The target is a bacterial helix-turn-helix protein.

Target sequence: MRENLRKARKAVGLTQQAMADKLGISLRYYQQIEAGDRTGDFTLWDTLEDITGIHQRILRDQENNRL

Starting antibody Fv (each chain numbered sequentially, with H: marking heavy, L: light and no prefix the target): VH: QVQLVESGPGLVQPSQSLSITCTVSGFSFTRYEDHWVRQSPGKGLEWLGVIDDGGVTWYNAAFISRLSITKDNSKSQVFFKMNSLQPNDTAVYYCDRRDDRDYPEQYWGQGTLVTVSA VL: DVLMTQSPLSLPVSLGDQASISCRSSQTLVDDDGNNYLEWYLQKPGQSPKLLIYKASNRAYGVPDRFSGSGSGTDFTLKISRVEAEDLGVYYCFQAFGSSFTFGGGTKLEIK

Predicted complex (target, then binder):
């Protein structure tokens, strides 16, 4: 669902477990964030931006499967 | 030694609510999930829902309208509440804590039988 | 919901036999990191379920090496190389992928 987030995570060489650990959240909660089933809070997205170097607006986009 | 103990009412009247408390002792893990599972005659094991150490919950879609899982970390307790019980909700109810980190370790309560009178 | 189909429903064996139990899911259980969120449990009469295998192929602590799990995606197998009396009971597969978790219907391992 959030394909930009998935790609950004893989580009920095992190598994979903490793990303969840860096965020201080459970693996399953992170999986729901990446799938687009949950949004999370601003602190989560600020941290994701810091880790990936990608603007959080791009990371949050759920229509990354278009085109 | 980690121990989980379910404490519930035993007998519930139809249409009433069920409340079960899972009390955890001896636990030292920082990341975990507390699952609720029931086992009724003839149906085997049925997963009901989960709450993680951060308070995030997931529910079985068949139960989401009548199930609430909450917790009090200061008391090491997890609370299971299910509304509108019917006789087919008669089952043994288990709580089950999982370590979410390196290798899943699991600790199960002995279960508590809940009977919904016909 | 993800459907979990176990076969056989009952598996009669002699002690020392090899046993094989199948579990199939209606959706893939592998994430893009290659982890399969499939577990195997044994429940003996009057006891709580006990974890045997996690992530399809890893033995839980204290589980003998005669138990092995295999498979990926939608098809999974639990094998017992030499059945002992303590292995008798009901075996369940369980999927824990995403936000929908499901047990299989169970396989009773019993003496023929």
């Amino acid at each position: 669902m959030r394909e930009n987030l998935r790609k950004a995570r893989k580009a920095v060489g992190l598994t979903q477990q490793a990303m969840a650990d860096k965020l201080g959240i459970s693996l399953r909660y992170y999986q729901q964030i990446e799938a687009g089933d949950r949004t999370g809070d601003f602190t989560l997205w600020d941290t994701l931006e810091d880790i990936t170097g990608i603007h959080q607006r791009i990371l949050r986009d759920q229509e990354n499967n278009r085109l | 030694q980690v121990q989980l103990v379910e404490s519930g009412p035993g007998l519930v009247q139809p249409s009433q609510s069920l409340s079960i408390t899972c009390t955890v002792s001896g636990f030292s893990f920082t990341r975990y999930e507390d699952h609720w599972v029931r086992q009724s005659p003839g149906k085997g094991l049925e997963w009901l829902g989960v709450i993680d150490d951060g308070g995030v919950t997931w529910y079985n879609a068949a139960f989401i309208s009548r199930l609430s899982i909450t917790k009090d970390n200061s008391k090491s307790q997890v609370f299971f509440k299910m509304n509108s019980l019917q006789p087919n909700d008669t089952a043994v109810y288990y709580c089950d804590r999982r370590d979410d980190r390196d290798y899943p370790e699991q600790y199960w309560g002995q279960g508590t039988l809940v009977t919904v009178s016909a | 919901d993800v459907l979990m189909t176990q076969s056989p429903l009952s598996l009669p064996v002699s002690l020392g036999d090899q046993a094989s139990i199948s579990c199939r899911s209606s959706q893939t259980l592998v994430d893009d990191d290659g982890n399969n969120y499939l577990e195997w449990y044994l429940q003996k009469p009057g006891q709580s379920p006990k974890l045997l295998i996690y992530k399809a192929s890893n033995r839980a602590y204290g589980v003998p090496d005669r138990f092995s799990g295999s498979g990926s995606g939608t098809d999974f197998t639990l094998k017992i190389s030499r059945v002992e009396a303590e292995d008798l009971g009901v075996y369940y597969c369980f999927q824990a992928f995403g936000s929908s978790f499901t047990f299989g219907g169970g396989t009773k391992l019993e003496i023929k």

The structures and effects on binding described here are all predicted by computation, not measured.

## Trial 1: L:Asp31

L:D31E is expected to hurt binding. The original CDR-L1 aspartate only grazes Gln16 and Gln31, yet with glutamate the complex cannot be modelled reliably. The charge is unchanged, so the extra length may be at fault, though such faint contacts explain little.

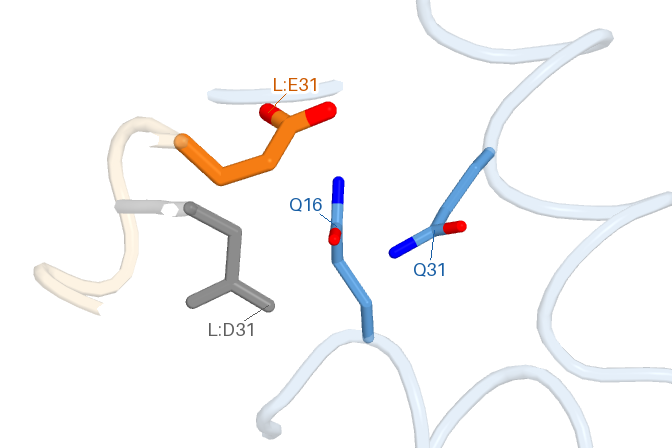
L:D31E beside Gln16 and Gln31, with the old side chain gray, the new one orange and target residues blue. These views use one predicted model apiece and draw its polar contacts as dashes; the text follows the consensus of the predictions, so the two can differ.

## Trial 2: Both chains together

H:R31S/H:V56F/L:D31G/L:Y37T is also expected to hurt, and yields no dependable structure. Beforehand, H:Arg31 lies against Gly24 and Ile25 and hydrogen-bonds to the Gly24 backbone, H:Val56 rests on Tyr29, and L:Tyr37 meets Leu27 and Gln31. Changing these along with L:Asp31 disturbs several patches, so no single mutation can be blamed.

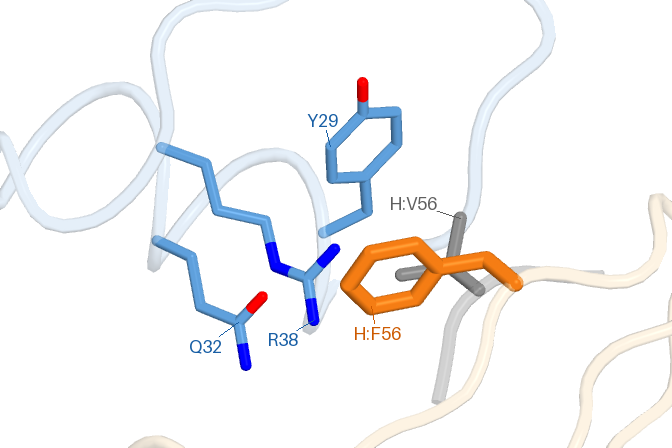
H:V56F overlaid on the earlier pose, with Tyr29, Gln32 and Arg38.

## Trial 3: L:Ala96

L:A96L is expected to make little difference. In CDR-L3, leucine packs against Arg28, which alanine scarcely reaches. The position appears to have room for a larger side chain, but filling it brings no evident benefit.

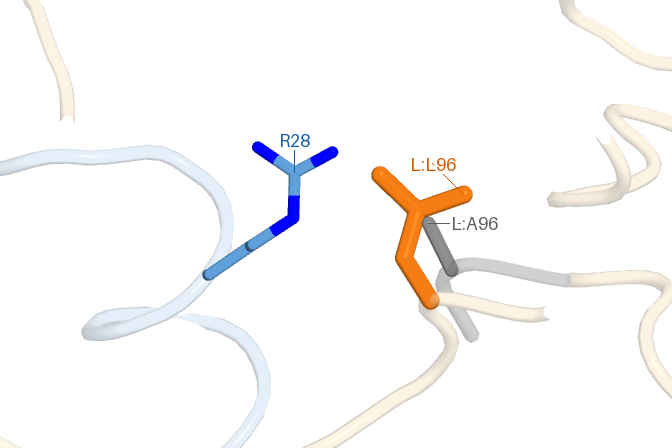
L:A96L next to Arg28.

## Trial 4: L:Phe101

With L:F101P, predicted binding stays about level. Proline gives up most of this CDR-L3 phenylalanine's packing against Arg28, while H:Trp58 loses its contact with Arg28 and L:Tyr37 its contact with Leu27. New packing and a backbone hydrogen bond between L:Asp32 and Lys10 may compensate.

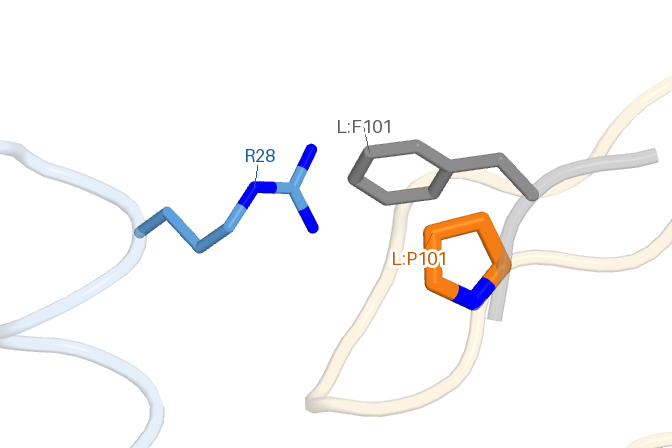
L:F101P next to Arg28.

## Trial 5: L:Tyr37

L:Y37V is expected to help, and becomes the best design so far. The CDR-L1 tyrosine packs against Leu27 and hydrogen-bonds to Gln31, whereas valine makes no lasting contact. However, L:Asp32 and L:Asp33 now both pack against Gln16, and L:Asp33 gains a hydrogen bond to the Gln17 backbone. Removing the ring may let the acidic loop settle more closely, outweighing the contacts lost.

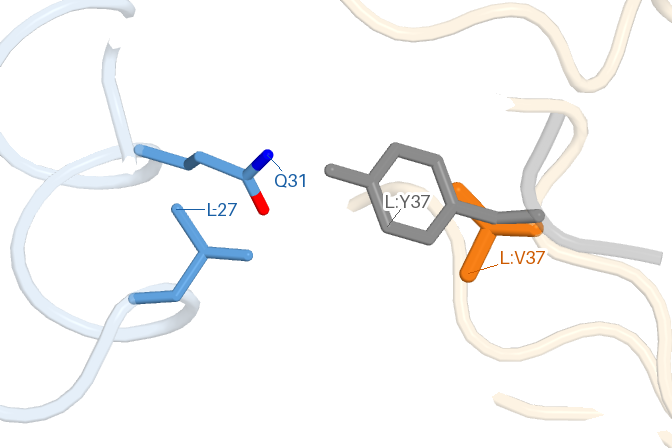
L:Y37V with Leu27 and Gln31.

## Trial 6: Residues near Gly24 and Arg28

H:R31D/H:E33A/H:W58V/L:F101P is expected to hurt badly, leaving the binding pose uncertain. It reverses the charge of H:Arg31, which bonds to the Gly24 and Ile25 backbones, removes the salt bridge from H:Glu33 to Arg28, and shrinks two aromatic residues lying against Arg28. Stripping that arginine of both its countercharge and its packing partners is a plausible cause.

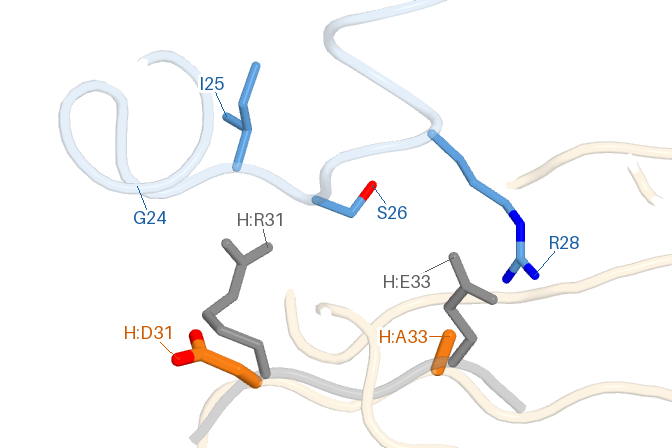
H:R31D and H:E33A superimposed on the earlier pose, with Gly24, Ile25, Ser26 and Arg28.

## Trial 7: Leucine at L:33

L:D33L alone is expected to hurt severely, and no reliable pose emerges. This CDR-L1 aspartate sits against Thr15 and Gln16 and hydrogen-bonds to the backbones of Gln16 and Gln17. These residues begin a helix, where exposed amide groups typically welcome a carboxylate. Leucine's side chain cannot accept such bonds.

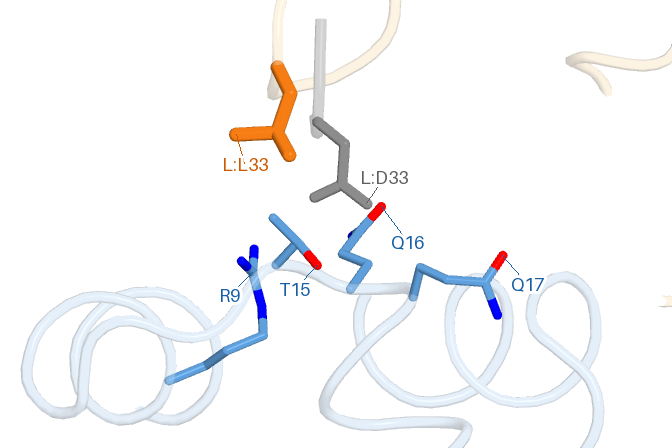
L:D33L placed on the earlier pose, near Arg9, Thr15, Gln16 and Gln17.

## Trial 8: H:Gly54

H:G54N is expected neither to help nor to hurt, and is not kept. Asparagine gives CDR-H2 a hydrogen bond to the Gly24 backbone where glycine has no steady contact. H:Arg31 also gains packing with Gly24, and H:Val56 with Arg38. The new bond may merely replace one to water.

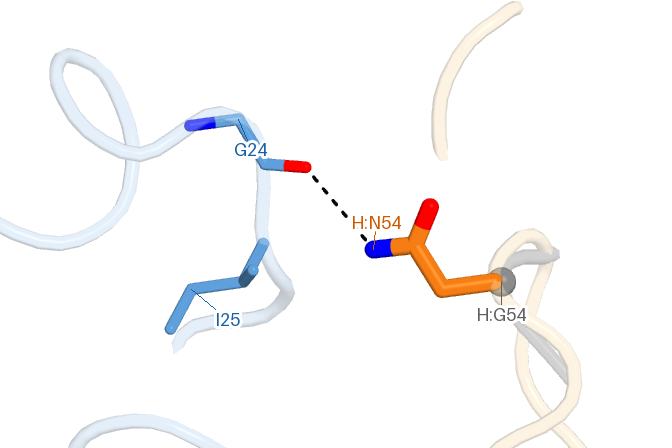
H:G54N beside Gly24 and Ile25.

## Trial 9: CDR-H2 and the light-chain loops

H:D52T/H:W58Y/L:D32W/L:G98L is expected to hurt greatly, with no trustworthy model of the complex. In the best design so far, L:Asp32 forms salt bridges with Arg6, Arg9 and Lys10, which tryptophan cannot supply. That loss is a likely contributor, but the hydrogen bond from H:Asp52 to Ser26, the packing of H:Trp58 on Arg28 and the light contact of L:Gly98 with Gln32 are also at stake.

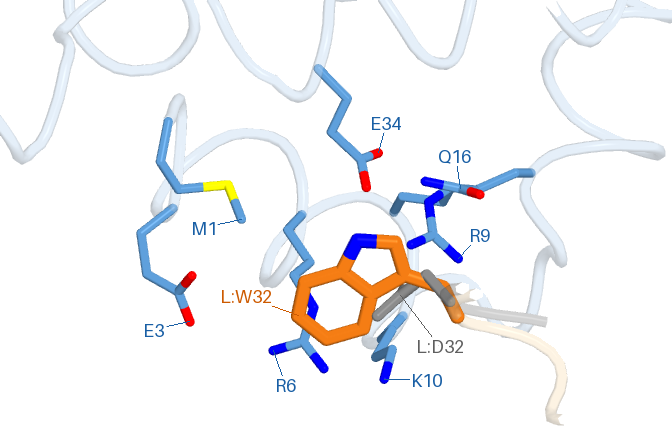
L:D32W overlaid on the earlier pose, with target residues including Arg6, Arg9, Lys10 and Glu34.

## Trial 10: Four loops

H:R31H/H:D100Y/L:D33E/L:G98F is likewise expected to hurt a great deal, and its pose is unresolved. Three of the replaced residues hydrogen-bond to target backbone: H:Arg31 at Gly24 and Ile25, H:Asp100 of CDR-H3 at Leu27, and L:Asp33 at Gln16 and Gln17. Such bonds depend on precise reach, so even glutamate for aspartate may be disruptive, although its effect is not isolated here.

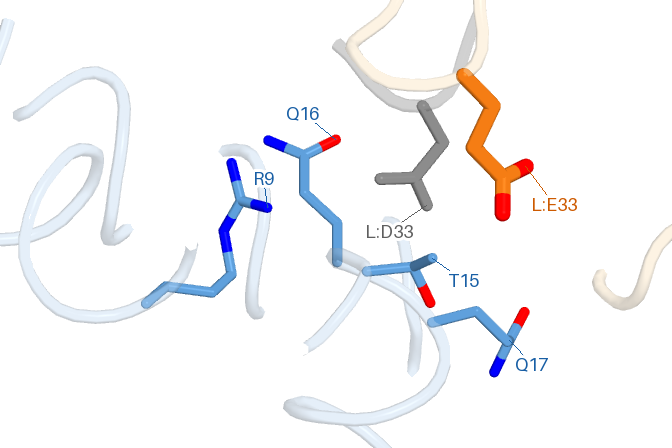
L:D33E with Arg9, Thr15, Gln16 and Gln17.

## Trial 11: Tyrosine at L:33

L:D33Y is expected to hurt heavily, again without a credible pose. Tyrosine can hydrogen-bond, but its neutral hydroxyl lies beyond a bulky ring and probably cannot reproduce aspartate's close fit to the Gln16 and Gln17 backbones.

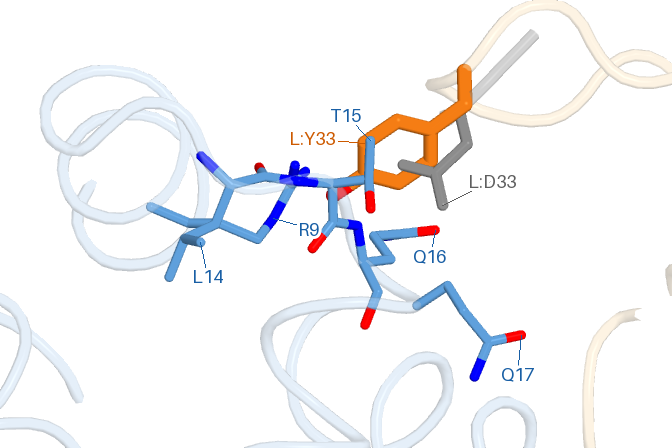
L:D33Y laid onto the earlier pose, near Arg9 and Leu14 through Gln17.

## Trial 12: Leucine at L:101

L:F101L is expected to help substantially, and joins L:Y37V in the best design so far. Leucine preserves the packing against Arg28. Elsewhere, H:Trp58 gains contacts with Tyr29 and Gln32, H:Val56 reaches Arg38, and H:Arg98 no longer sits close to the like-charged Arg28. Leucine may be small enough to let the interface reseat while retaining the contact that proline largely gives up.

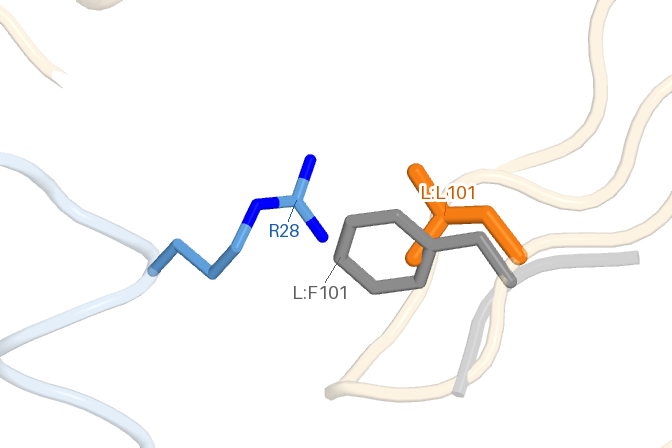
L:F101L against Arg28.

## Trial 13: CDR-H2 and two noncontacting residues

H:G54N/H:W58Y/H:P104A/L:V30L is expected to help, and all four mutations are carried forward. H:Asn54 again bonds to the Gly24 backbone. H:Tyr58 keeps tryptophan's packing against Arg28, Gln32 and Arg38, and trades packing on Tyr29 for a hydrogen bond to its backbone. H:Arg101 gains a salt bridge with Asp21, while H:Val56 loses Arg38. Positions H:104 and L:30 make no steady contact before or after.

The gain belongs to the combination: H:G54N alone is neutral in trial 8, and H:W58Y also appears in the unfavorable set of trial 9.

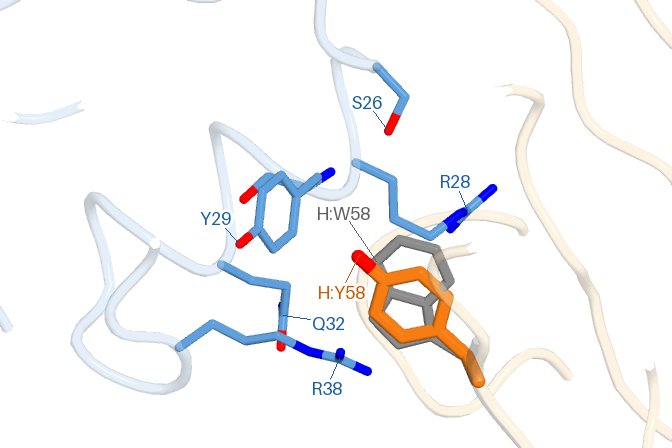
H:W58Y among Ser26, Arg28, Tyr29, Gln32 and Arg38.

## Trial 14: Tryptophan at L:33

L:D33W is expected to hurt sharply, and the complex loses its defined pose. The indole has no acceptor to replace aspartate's bonds to the Gln16 and Gln17 backbones. Together with leucine and tyrosine, it suggests that added bulk cannot substitute for a compact carboxylate here.

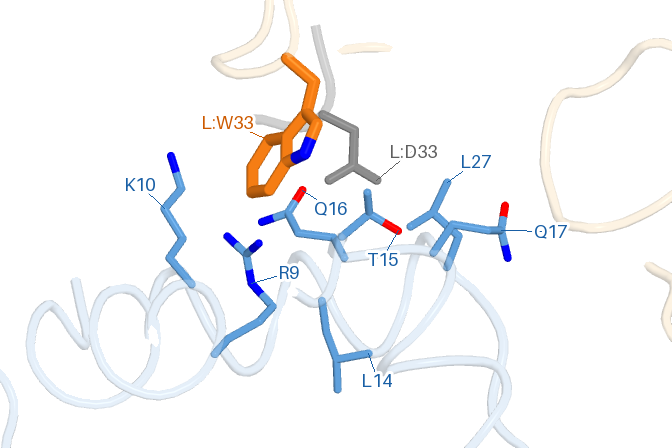
L:D33W superimposed on the earlier pose, with Arg9, Lys10, Leu14 through Gln17, and Leu27.

## Trial 15: L:Ser99

L:S99T is expected to leave binding much as it is, and serine stays. Threonine's extra methyl turns a glancing CDR-L3 contact with Gln32 into packing. Meanwhile H:Asp100 comes near the like-charged Asp21, which may offset any benefit.

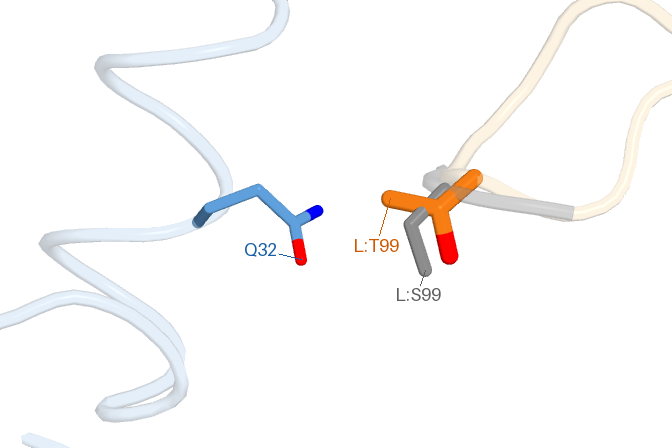
L:S99T beside Gln32.

## Trial 16: CDR-H1, CDR-H2 and CDR-L3

H:R31L/H:D52Q/H:N54I/L:L101Y is expected to hurt considerably, and cannot be placed on the target with confidence. The first three mutations alter residues facing the Gly24 to Ser26 loop, including the hydrogen-bond partners of Gly24 and Ser26. The fourth returns an aromatic ring to the position beside Arg28. Lost polar contacts and crowding could both contribute.

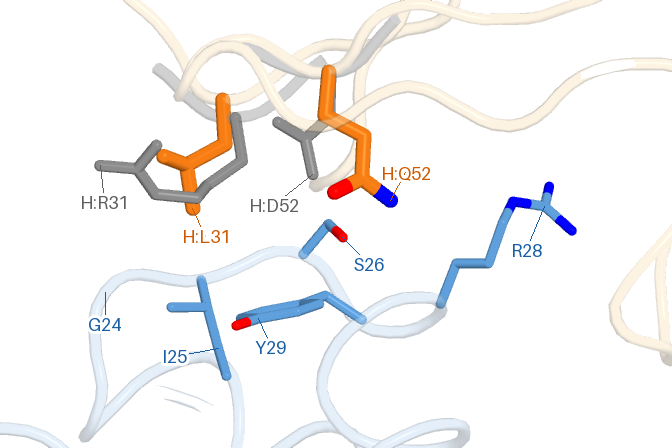
H:R31L and H:D52Q overlaid on the earlier pose, with Gly24, Ile25, Ser26, Arg28 and Tyr29.

## Trial 17: Heavy-chain charges

H:E33D/H:R98H/H:D100I/H:D102K is expected to hurt markedly. The shorter H:Asp33 loses the salt bridge to Arg28 and only brushes Ser26. H:Ile100 still packs against Ser26 but lacks the hydrogen bond to the Leu27 backbone. Positions H:98 and H:102 remain without steady contacts, while H:Arg101 loses packing with Asp21 and L:Gly98 its backbone bond to Arg28. The weakened hold on Leu27 and Arg28 probably accounts for much of the decline.

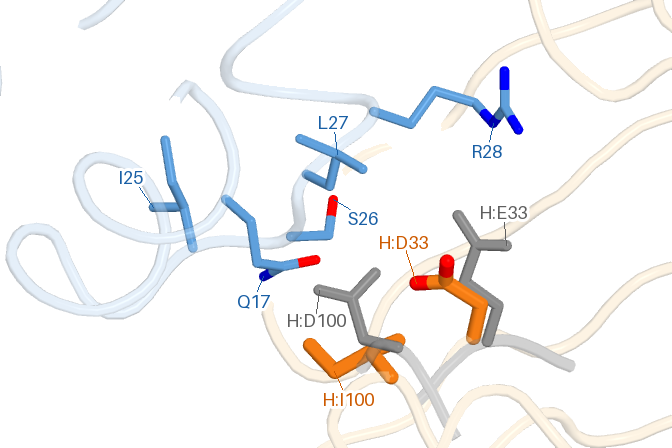
H:D100I and H:E33D with Gln17 and Ile25 through Arg28.

## Trial 18: Salt-bridge partners and L:Gly98

H:E33D/H:R101K/L:D32E/L:G98Y is expected to hurt strongly, and gives no reliable structure. Every charge is conserved, but the geometry changes in the partners of Arg28, of Asp21 and of the Arg6, Arg9 and Lys10 cluster. Tyrosine also replaces a glycine whose backbone bonds to Arg28. Altered reach, added bulk or both may be responsible.

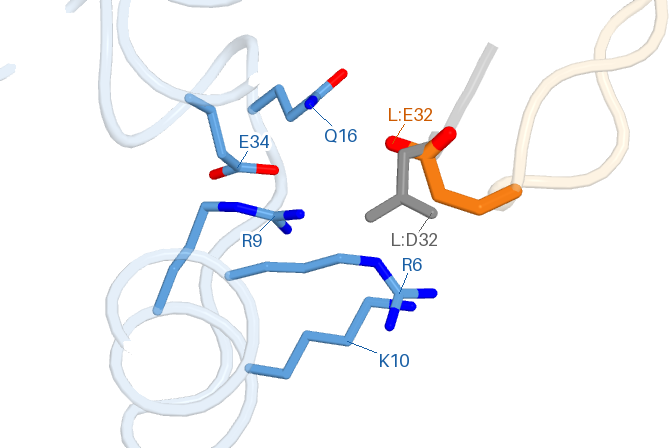
L:D32E placed on the earlier pose, among Arg6, Arg9, Lys10, Gln16 and Glu34.

## The resulting design and the target's preferences

The best design overall comes from trial 13 and carries H:G54N/H:W58Y/H:P104A/L:V30L/L:Y37V/L:F101L. It is predicted to bind far better than the starting antibody, with a confidently modelled interface.

Final sequence: VH: QVQLVESGPGLVQPSQSLSITCTVSGFSFTRYEDHWVRQSPGKGLEWLGVIDDNGVTYYNAAFISRLSITKDNSKSQVFFKMNSLQPNDTAVYYCDRRDDRDYAEQYWGQGTLVTVSA VL: DVLMTQSPLSLPVSLGDQASISCRSSQTLLDDDGNNVLEWYLQKPGQSPKLLIYKASNRAYGVPDRFSGSGSGTDFTLKISRVEAEDLGVYYCFQAFGSSLTFGGGTKLEIK

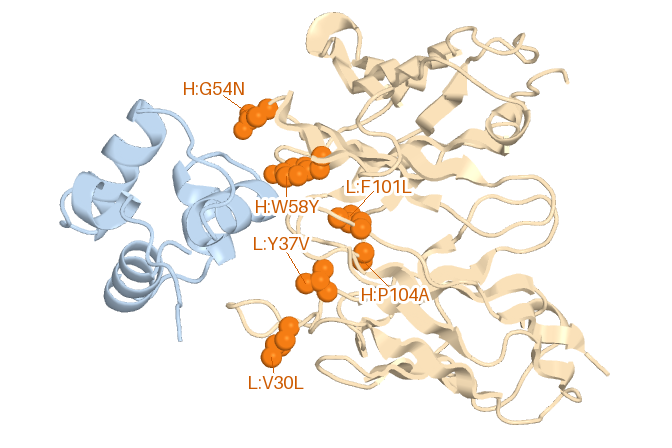
The final complex, with the target pale blue, the binder pale orange and side chains that differ from the start as orange spheres.

The predictions favor short acidic side chains in CDR-L1: L:Asp33 at the Gln16 and Gln17 backbones, L:Asp32 facing Arg6, Arg9 and Lys10, and L:Asp31 bonding to Gln31. A small valine at L:37 appears to help this loop engage.

Around Arg28, they favor the reach of glutamate at H:33, leucine at L:101 and tyrosine at H:58, with backbone hydrogen bonds from L:Ala96 and L:Gly98. Polar side chains at H:Arg31, H:Asp52, H:Asn54 and H:Asp100 hold the stretch from Gly24 to Leu27, and H:Arg101 pairs with Asp21. Support for these choices is firmest at L:31, L:33, L:37 and L:101, and elsewhere rests mostly on contacts and combined mutations.

The predictions argue against hydrophobic or aromatic residues at L:33, lengthening L:Asp31, and changing several polar anchors at once, even with charge preserved. Extra packing at L:96 or L:99 offers no expected gain, whereas trimming the aromatic rings at L:37 and L:101 to branched aliphatic side chains does.